Sequential Mutations in a Nanobody Against a DUF2007 Domain-Containing Protein

The target is a DUF2007 domain-containing protein from Spirochaetota, with the sequence: MKTIYSSAFQDDAVVLLSLLHSAGIEGAIMADKMHSMNPLFSFSSMGFDIIVPDEAEEDALALAKDYRERKIKNHP

The binder is a nanobody, numbered sequentially along the chain, and the first working design is: QVQLVESGGGLVQAGGSLRLSCAASRRLDSSYDMAWFRQAPGKEREFVAKIEGEDGSTTYGDSVKGRFTISRDKGKNTVYLQMDSLKPEDTAVYYCAALEPPRFYGPRIIRVYWGQGTQVTVSS

The predicted pose of the binder on its target:
């Protein structure tokens, strides 16, 4: 399993995961306290990583890059 | 495994109202968050609303804030989306999603279950 995308926002990760699944890529969201935790204010995960099988990494990275570029264009 | 079935979609005139329902195949405990997304033709799927299972906190996409209300009937495993002041740009297939929280042990994986969608068409 390889991490191909990280977001502070769950809805963002959920949208990209749906695009991966539509392309036939089996992915999952990993919630990780250590990546997003503010020691002063959190005892739950604040970060969301998308993981994919090793053999799907190249295709998943391409989809994630395209998705990220569209998000940047739509939110100047 | 969770199956979700949306209902309540249809054709409505601009300015009208519609209430969507999403029924889960089994009771979901209070740790599941429930959400609505939508997808218009030729566009990517867009976040609409979420209700957190633990405290009932709600979050809305900017384009629907003030017009849409998400609610949950925990006793019936049903989530609703009340859509008021509908506009033609609200035309889309609306998808219900259930976000299963990570287990206490093992990988911290969030599972996302999707419904098949219900069509909402808002005519001018």
């Amino acid at each position: 399993m390889k991490t191909i995308y990280s977001s502070a926002f769950q809805d963002d990760a959920v949208v990209l995961l749906s695009l991966l699944h539509s392309a036939g890529i089996e992915g999952a969201i990993m919630a990780d306290k250590m990546h997003s935790m503010n020691p002063l204010f959190s005892f739950s995960s604040m970060g969301f990583d998308i993981i994919v099988p090793d053999e799907a990494e190249e295709d998943a990275l391409a989809l994630a890059k395209d998705y990220r570029e569209r998000k940047i264009k739509n939110h100047p | 495994q969770v199956q979700l079935v949306e209902s309540g979609g249809g054709l409505v005139q601009a300015g009208g109202s519609l209430r969507l329902s999403c029924a889960a195949s089994r009771r979901l405990d209070s740790s599941y968050d429930m959400a609505w997304f939508r997808q218009a033709p030729g566009k990517e799927r867009e976040f609409v609303a979420k209700i957190e299972g633990e405290d009932g906190s709600t979050t809305y996409g900017d384009s629907v804030k003030g017009r849409f209300t998400i609610s949950r009937d925990k006793g019936k495993n049903t989530v609703y989306l009340q859509m008021d002041s509908l506009k033609p740009e609200d035309t889309a297939v609306y998808y219900c999603a259930a976000l299963e929280p990570p287990r206490f042990y093992g990988p911290r994986i969030i599972r996302v279950y999707w419904g098949q969608g219900t069509q909402v068409t808002v005519s001018s």

All structures and outcomes here are computed, not measured: each effect is a structure prediction model's judgement of the interface, and no experiment has confirmed any of them.

The variant carrying Pro107Leu and Ile109Leu should bind the target less tightly than the working design. Both positions lie in the binder's third loop (CDR3), where Pro107 makes slight contact with target Met30 and Ile109 lightly touches target Ala28, Ile29 and Met30. The variant has no reliably predicted placement, so its new contacts cannot be read. Leucine is as greasy as isoleucine but branches differently, which may matter at 109, although the two mutations are not separated.

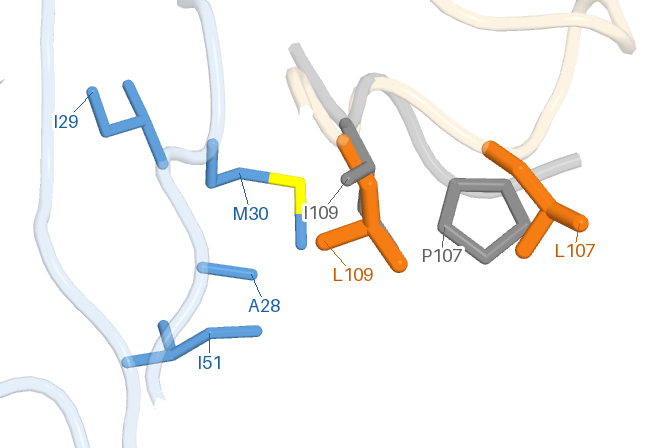
Pro107Leu and Ile109Leu near target residues Ala28, Ile29, Met30 and Ile51, with old side chains in gray, new ones in orange and the target in blue. Only one of the repeated predictions is pictured each time, with dashes for its possible hydrogen bonds; some don't hold up in repeat predictions, and the text doesn't count them.

Change: Pro107Leu, Ile110Tyr and Val112Met, all in CDR3. Predicted effect on the binder's hold on the target: looser. In the working design, Ile110 pairs backbone to backbone with target Ile29 and rests its side chain against target Ile29, Ala31 and Phe48, while Val112 sits against Val14 and Leu17 on a target helix. The model does not settle on a pose for the variant. Tyrosine and methionine are both larger than the residues they replace, so crowding is a possible cause.

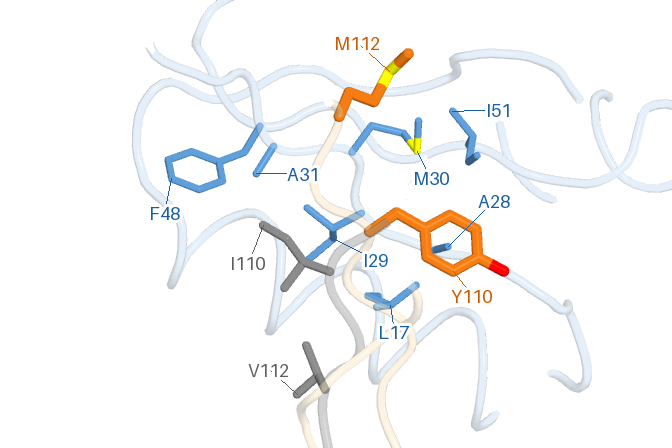
Ile110Tyr and Val112Met near target residues Leu17, Ile29, Ala31 and Phe48.

Per the model, the combination of Lys50Leu, Pro107Tyr and Ile110Tyr probably lowers affinity for the target. Lys50, in the second loop (CDR2), hydrogen-bonds to target Gln10 in the working design, and Ile110 provides the apolar contact with Ile29, Ala31 and Phe48. No dependable interface is predicted for the variant. A leucine side chain cannot form hydrogen bonds, so the link to Gln10 is presumably lost, but the share of each mutation in the result is unknown.

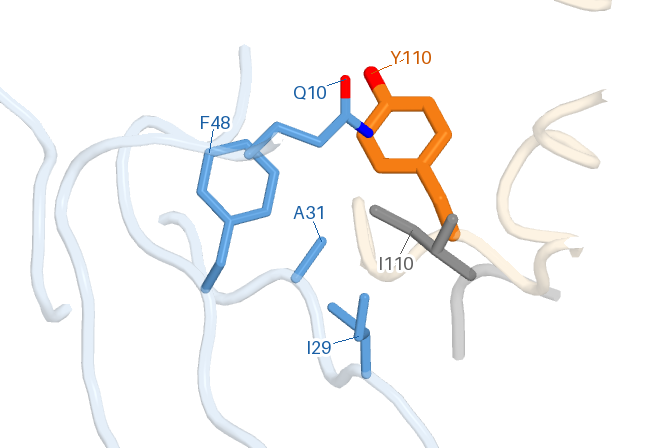
Ile110Tyr, laid onto the earlier design's pose, near target residues Gln10, Ile29, Ala31 and Phe48.

For the CDR3 mutations Leu99Tyr and Ile109Phe, the predicted binding is about unchanged relative to the working design. Leu99 lies against target Gln10; Tyr99 keeps that contact, adds Val14 and hydrogen-bonds to target Asp11. Phe109 rests on target Ala28, Met30 and Ile51, where Ile109 made only light contact. Elsewhere, binder Lys50 exchanges its hydrogen bond to Gln10 for a salt bridge with Asp11, binder Glu54 gains one with target Lys33, and Ile110 and Val112 lose their contacts with Phe48 and Leu17. The gains and losses may roughly cancel.

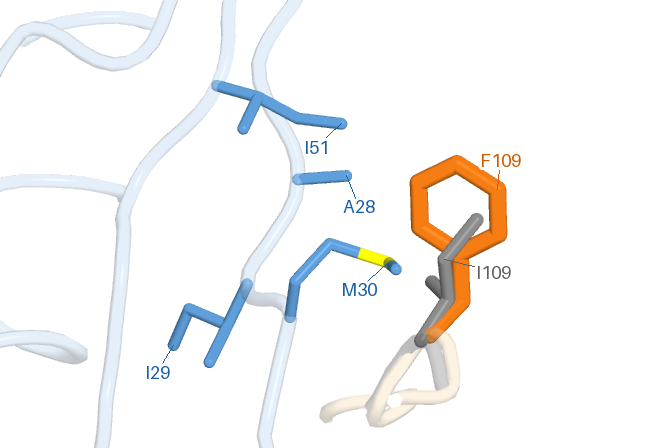
Ile109Phe near target residues Ala28, Ile29, Met30 and Ile51.

The thing to know about Arg108Asn, in CDR3, is that it is predicted to leave the interaction with the target about as it was. Arg108 pairs backbone to backbone with target Ala31 and also lies against it. Asn108 keeps both contacts, adds a side-chain hydrogen bond to the backbone of Ala31 and touches target Lys33. The shared backbone pairing may matter more here than the identity of the side chain.

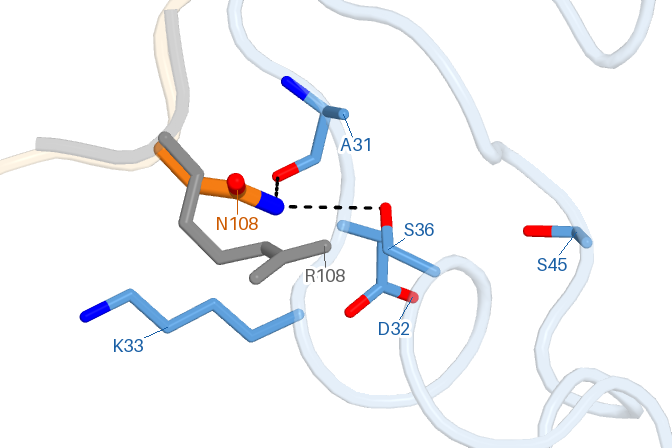
Arg108Asn near target residues Ala31, Asp32 and Lys33.

The variant with Arg108Ile and Arg111Thr, both in CDR3, should bind the target less tightly than the working design. Here Arg108 is again the starting residue, paired with target Ala31, whereas Arg111 has no lasting target contact. Both mutations remove a positive charge, and the variant's pose is too uncertain to show what replaces the old contacts. The contacts do not explain the loss, nor does the pair show which mutation is responsible.

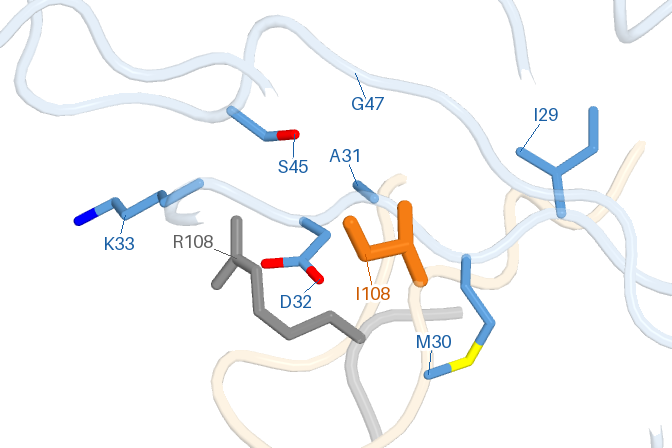
Arg108Ile, laid onto the earlier design's pose, near target residues Met30, Ala31, Asp32 and Lys33.

Change: Pro101His, Pro102Phe and Arg108Asn, all in CDR3. Predicted effect on the binder's hold on the target: tighter. Asn108 retains the backbone pairing and the contact with target Ala31. Neither His101 nor Phe102 settles against the target, and Ile110 even gives up its contact with Phe48. Since Arg108Asn alone made little difference, the gain probably depends on one or both of the other mutations, perhaps through the loop's own shape, as each removes a rigid proline. This variant becomes the working design.

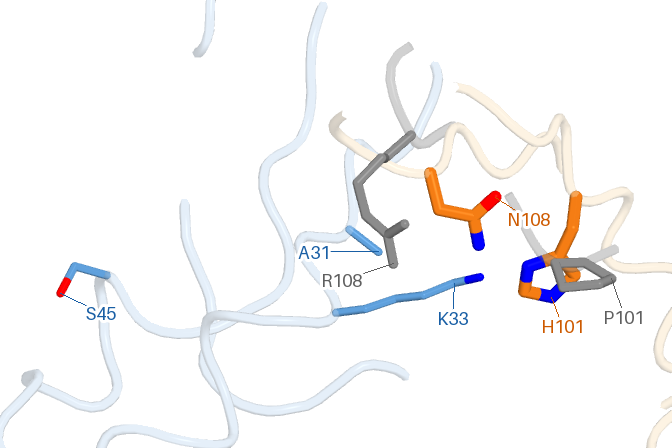
Pro101His and Arg108Asn near target residues Ala31, Lys33 and Ser45.

Per the model, Ile109Val probably lowers affinity for the target by a large margin. In the new working design, Ile109 in CDR3 lies against target Met30. Valine is also apolar but one carbon shorter, so it may fill the space beside Met30 less well. The model finds no trustworthy pose for the variant, and because the mutation stands alone, the predicted loss belongs to position 109.

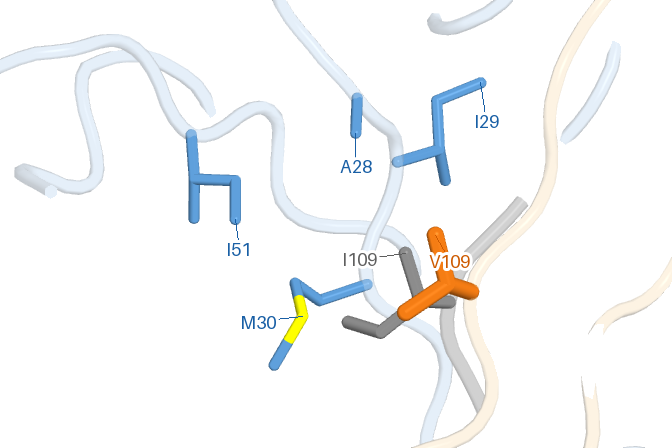
Ile109Val near target residues Ala28, Ile29, Met30 and Ile51.

For the CDR3 mutations Asn108Arg, Ile110Val and Arg111Lys, the predicted binding is far weaker relative to the working design. Asn108 is paired with target Ala31, Ile110 is paired with and lies against target Ile29, and Arg111 now forms a salt bridge with target Glu26. Lysine keeps the positive charge at 111, and valine only trims the side chain at 110. No firm pose emerges, so the size of the loss remains unexplained and cannot be assigned to one mutation.

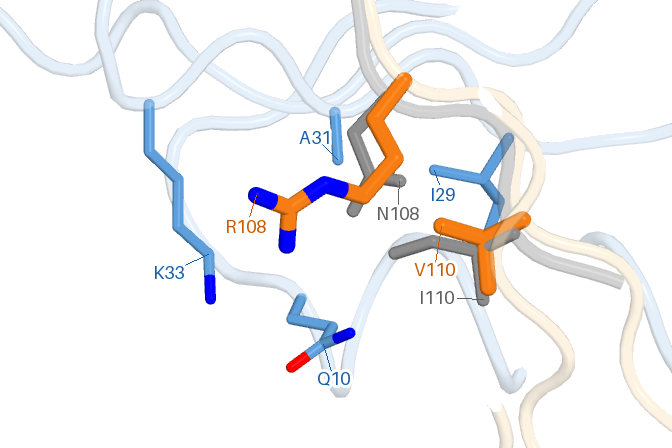
Asn108Arg and Ile110Val near target residues Gln10, Ile29, Ala31 and Lys33.

The thing to know about Asn108Ser, Ile109Leu and Ile110Trp together is that they are predicted to weaken the interaction with the target greatly. They alter three neighbouring CDR3 residues that meet target Ala31, Met30 and Ile29 respectively. The variant's placement is unresolved. Tryptophan is much bulkier than isoleucine and may not fit beside Ile29, though the other two mutations could contribute.

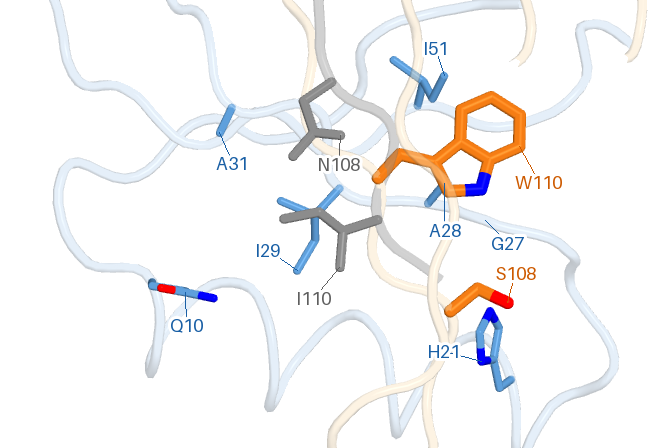
Asn108Ser and Ile110Trp near target residues Gln10, Ile29, Ala31 and Ile51.

The variant with Leu99Arg and Asn108Pro, both in CDR3, should bind the target far less tightly than the working design. Leu99 lightly touches target Gln10 and Val14, while Asn108 pairs through its backbone with target Ala31. The model offers no clear pose. Proline lacks the backbone N-H of other residues, which may disturb the pairing at 108; arginine also brings charge to 99, so the cause stays open.

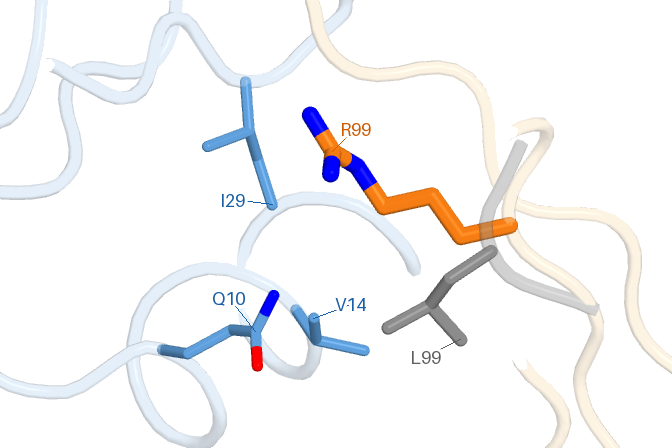
Leu99Arg, laid onto the earlier design's pose, near target residues Gln10, Val14 and Ile29.

Change: Asn108Leu, in CDR3. Predicted effect on the binder's hold on the target: tighter. Leu108 makes the same kinds of contact as Asn108, pairing backbone to backbone with target Ala31 and lying against it. The contact list therefore does not account for the gain, but an apolar side chain plausibly suits the small, apolar alanine better than a polar one. Leu108 is carried forward.

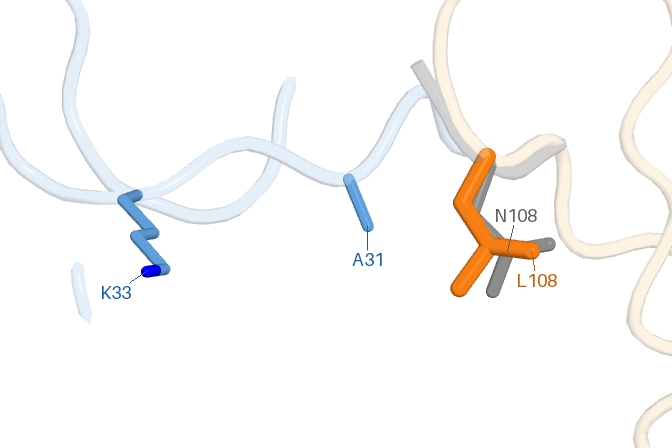
Asn108Leu near target residues Ala31 and Lys33.

Per the model, Glu54Ser probably does little to alter affinity for the target. Glu54 lies in CDR2 and has no settled target contact in the working design; neither does Ser54. The mutation exchanges a negative charge for a small polar group, and with no partner nearby on the target, little change is the natural expectation.

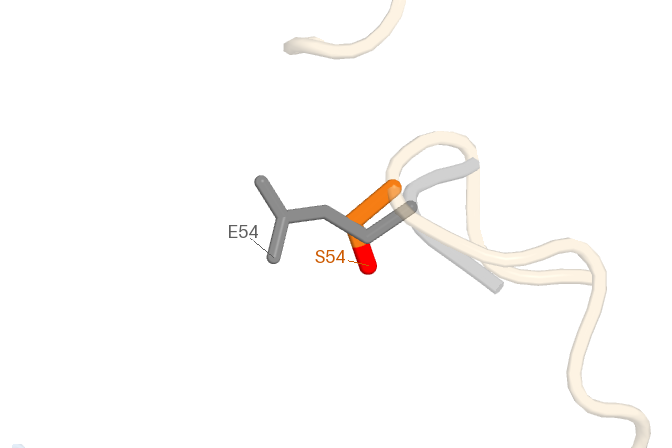
Glu54Ser, with no target residue close enough to be drawn.

For the CDR3 mutations Tyr105Asp and Pro107His, the predicted binding is improved relative to the working design. Position 105 has no lasting target contact before or after the mutation. Pro107 lies against target Met30, and His107 does the same. The contacts thus give no clear reason for the gain, and the two mutations are not tested apart. Both enter the working design.

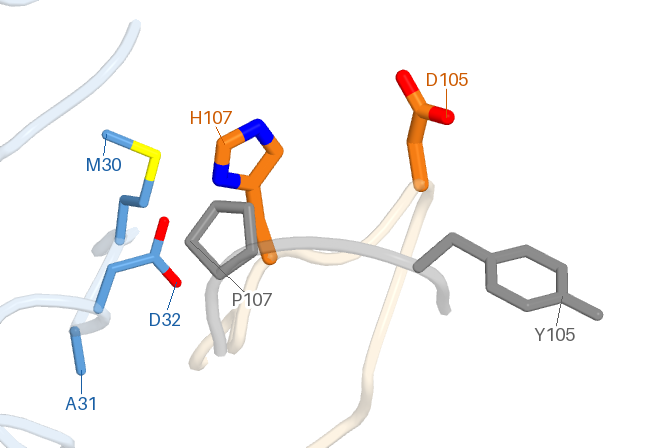
Tyr105Asp and Pro107His near target residues Met30, Ala31 and Asp32.

The thing to know about Leu108Ile, in CDR3, is that it is predicted to leave the interaction with the target about the same. Both residues pair through the backbone with target Ala31 and rest against it. They are equal in size and equally apolar, which may be why the model hardly distinguishes them in this design.

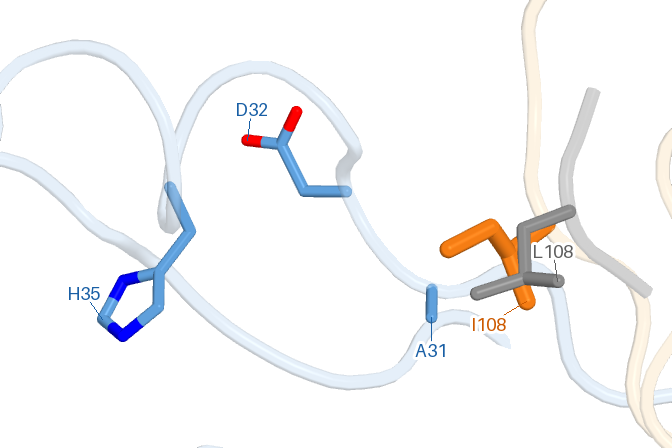
Leu108Ile near target residues Ala31, Asp32 and His35.

The variant with Leu108Ser and Ile110Tyr, both in CDR3, should bind the target less tightly than the working design. Ser108 keeps the backbone pairing with target Ala31 and adds a backbone hydrogen bond to Asp32, but loses the side-chain contact with Ala31. Tyr110 keeps its pairing with target Ile29 yet lies against Ala31 instead of Ile29 and Phe48. The lost apolar contact probably outweighs the added hydrogen bond.

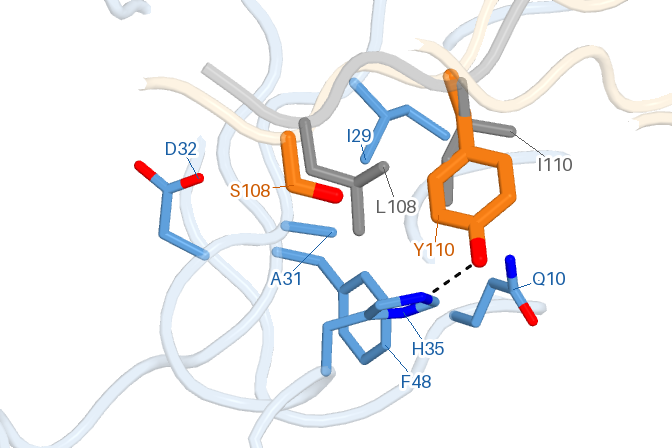
Leu108Ser and Ile110Tyr near target residues Ile29, Ala31, Asp32 and Phe48.

Change: Arg103Leu, Leu108Lys and Val112Trp, all in CDR3. Predicted effect on the binder's hold on the target: much looser. Arg103 has no steady target contact, Leu108 meets Ala31, and Val112 lies against Val14 and Leu17 on the target helix. The variant yields no pose worth interpreting. Tryptophan may be too large for the space valine occupies, but lysine also puts a charge at the apolar position 108.

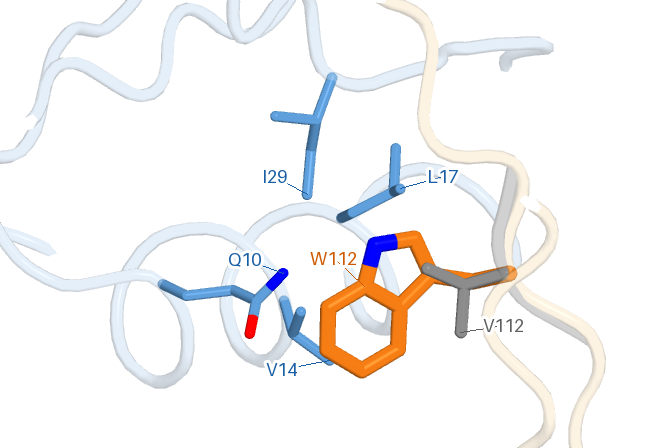
Val112Trp, laid onto the earlier design's pose, near target residues Gln10, Val14, Leu17 and Ile29.

Per the model, Val112Asn, in CDR3, probably lowers affinity for the target severely. Val112 again rests on target Val14 and Leu17, both apolar. Asparagine is close to valine in size but polar, so it is likely a poor match for these neighbours. The model cannot place the variant with confidence, but with a single mutation the predicted loss traces to position 112.

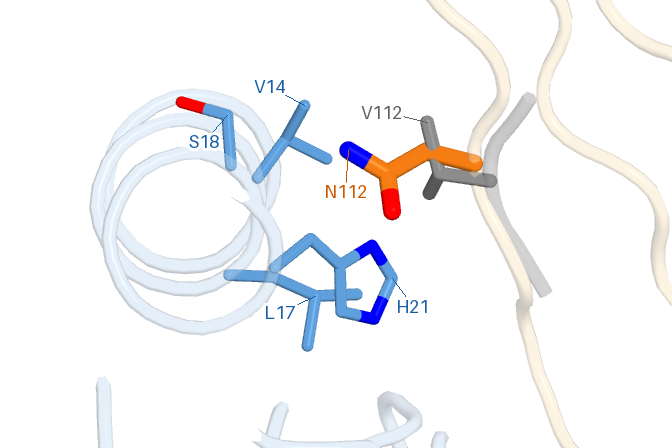
Val112Asn near target residues Val14, Leu17, Ser18 and His21.

For the CDR3 mutations Arg103Lys, Leu108Asp and Ile110Thr, the predicted binding is weakened relative to the working design. Asp108 and Thr110 keep their backbone pairings with target Ala31 and Ile29, but the side-chain contacts with Ala31, Ile29 and Phe48 disappear. Lys103 also comes near target Lys33, which has the same charge. Loss of apolar contact is the likeliest reason, although the three mutations act together.

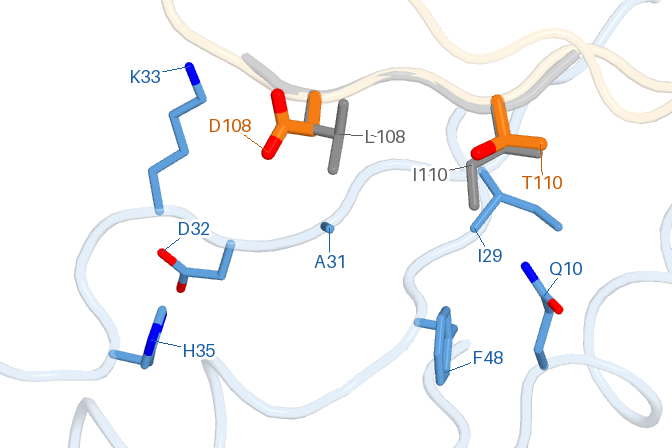
Leu108Asp and Ile110Thr near target residues Ile29, Ala31, Lys33 and Phe48.

The best design overall is therefore the one completed by Tyr105Asp and Pro107His. It also carries Pro101His, Pro102Phe and Leu108, and is predicted to bind far more tightly than the starting design, through an interface modelled with moderate confidence: QVQLVESGGGLVQAGGSLRLSCAASRRLDSSYDMAWFRQAPGKEREFVAKIEGEDGSTTYGDSVKGRFTISRDKGKNTVYLQMDSLKPEDTAVYYCAALEHFRFDGHLIIRVYWGQGTQVTVSS

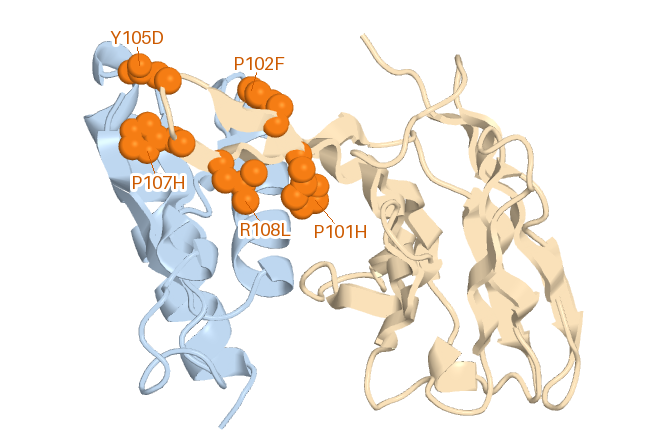
The whole final complex, with the target in pale blue, the binder in pale orange and the side chains that differ from the start as orange spheres.

For this target, the predictions favor a CDR3 that lays apolar side chains along target residues Ile29 to Ala31 and Phe48 while pairing with the backbones of Ile29 and Ala31. Position 112 needs a compact apolar residue against Val14 and Leu17: valine serves, and asparagine alone is heavily penalized. Position 109 favors isoleucine; valine alone costs much, while phenylalanine held even alongside Leu99Tyr. At 110, isoleucine is the safest choice, since valine, threonine, tyrosine and tryptophan all appear in weaker variants, though never alone. Position 108 favors leucine or isoleucine in the later design, and polar, charged or proline replacements there are best avoided, with the caution that most were tested in company. Histidine at 107 is favored only together with Asp105. Around this loop, Lys50 hydrogen-bonds to Gln10, Glu44 forms a salt bridge with Arg70, and Phe37, Phe47 and Trp114 cover the target helix; of these, only Lys50 was varied, and only in combination, so keeping them all is the cautious course.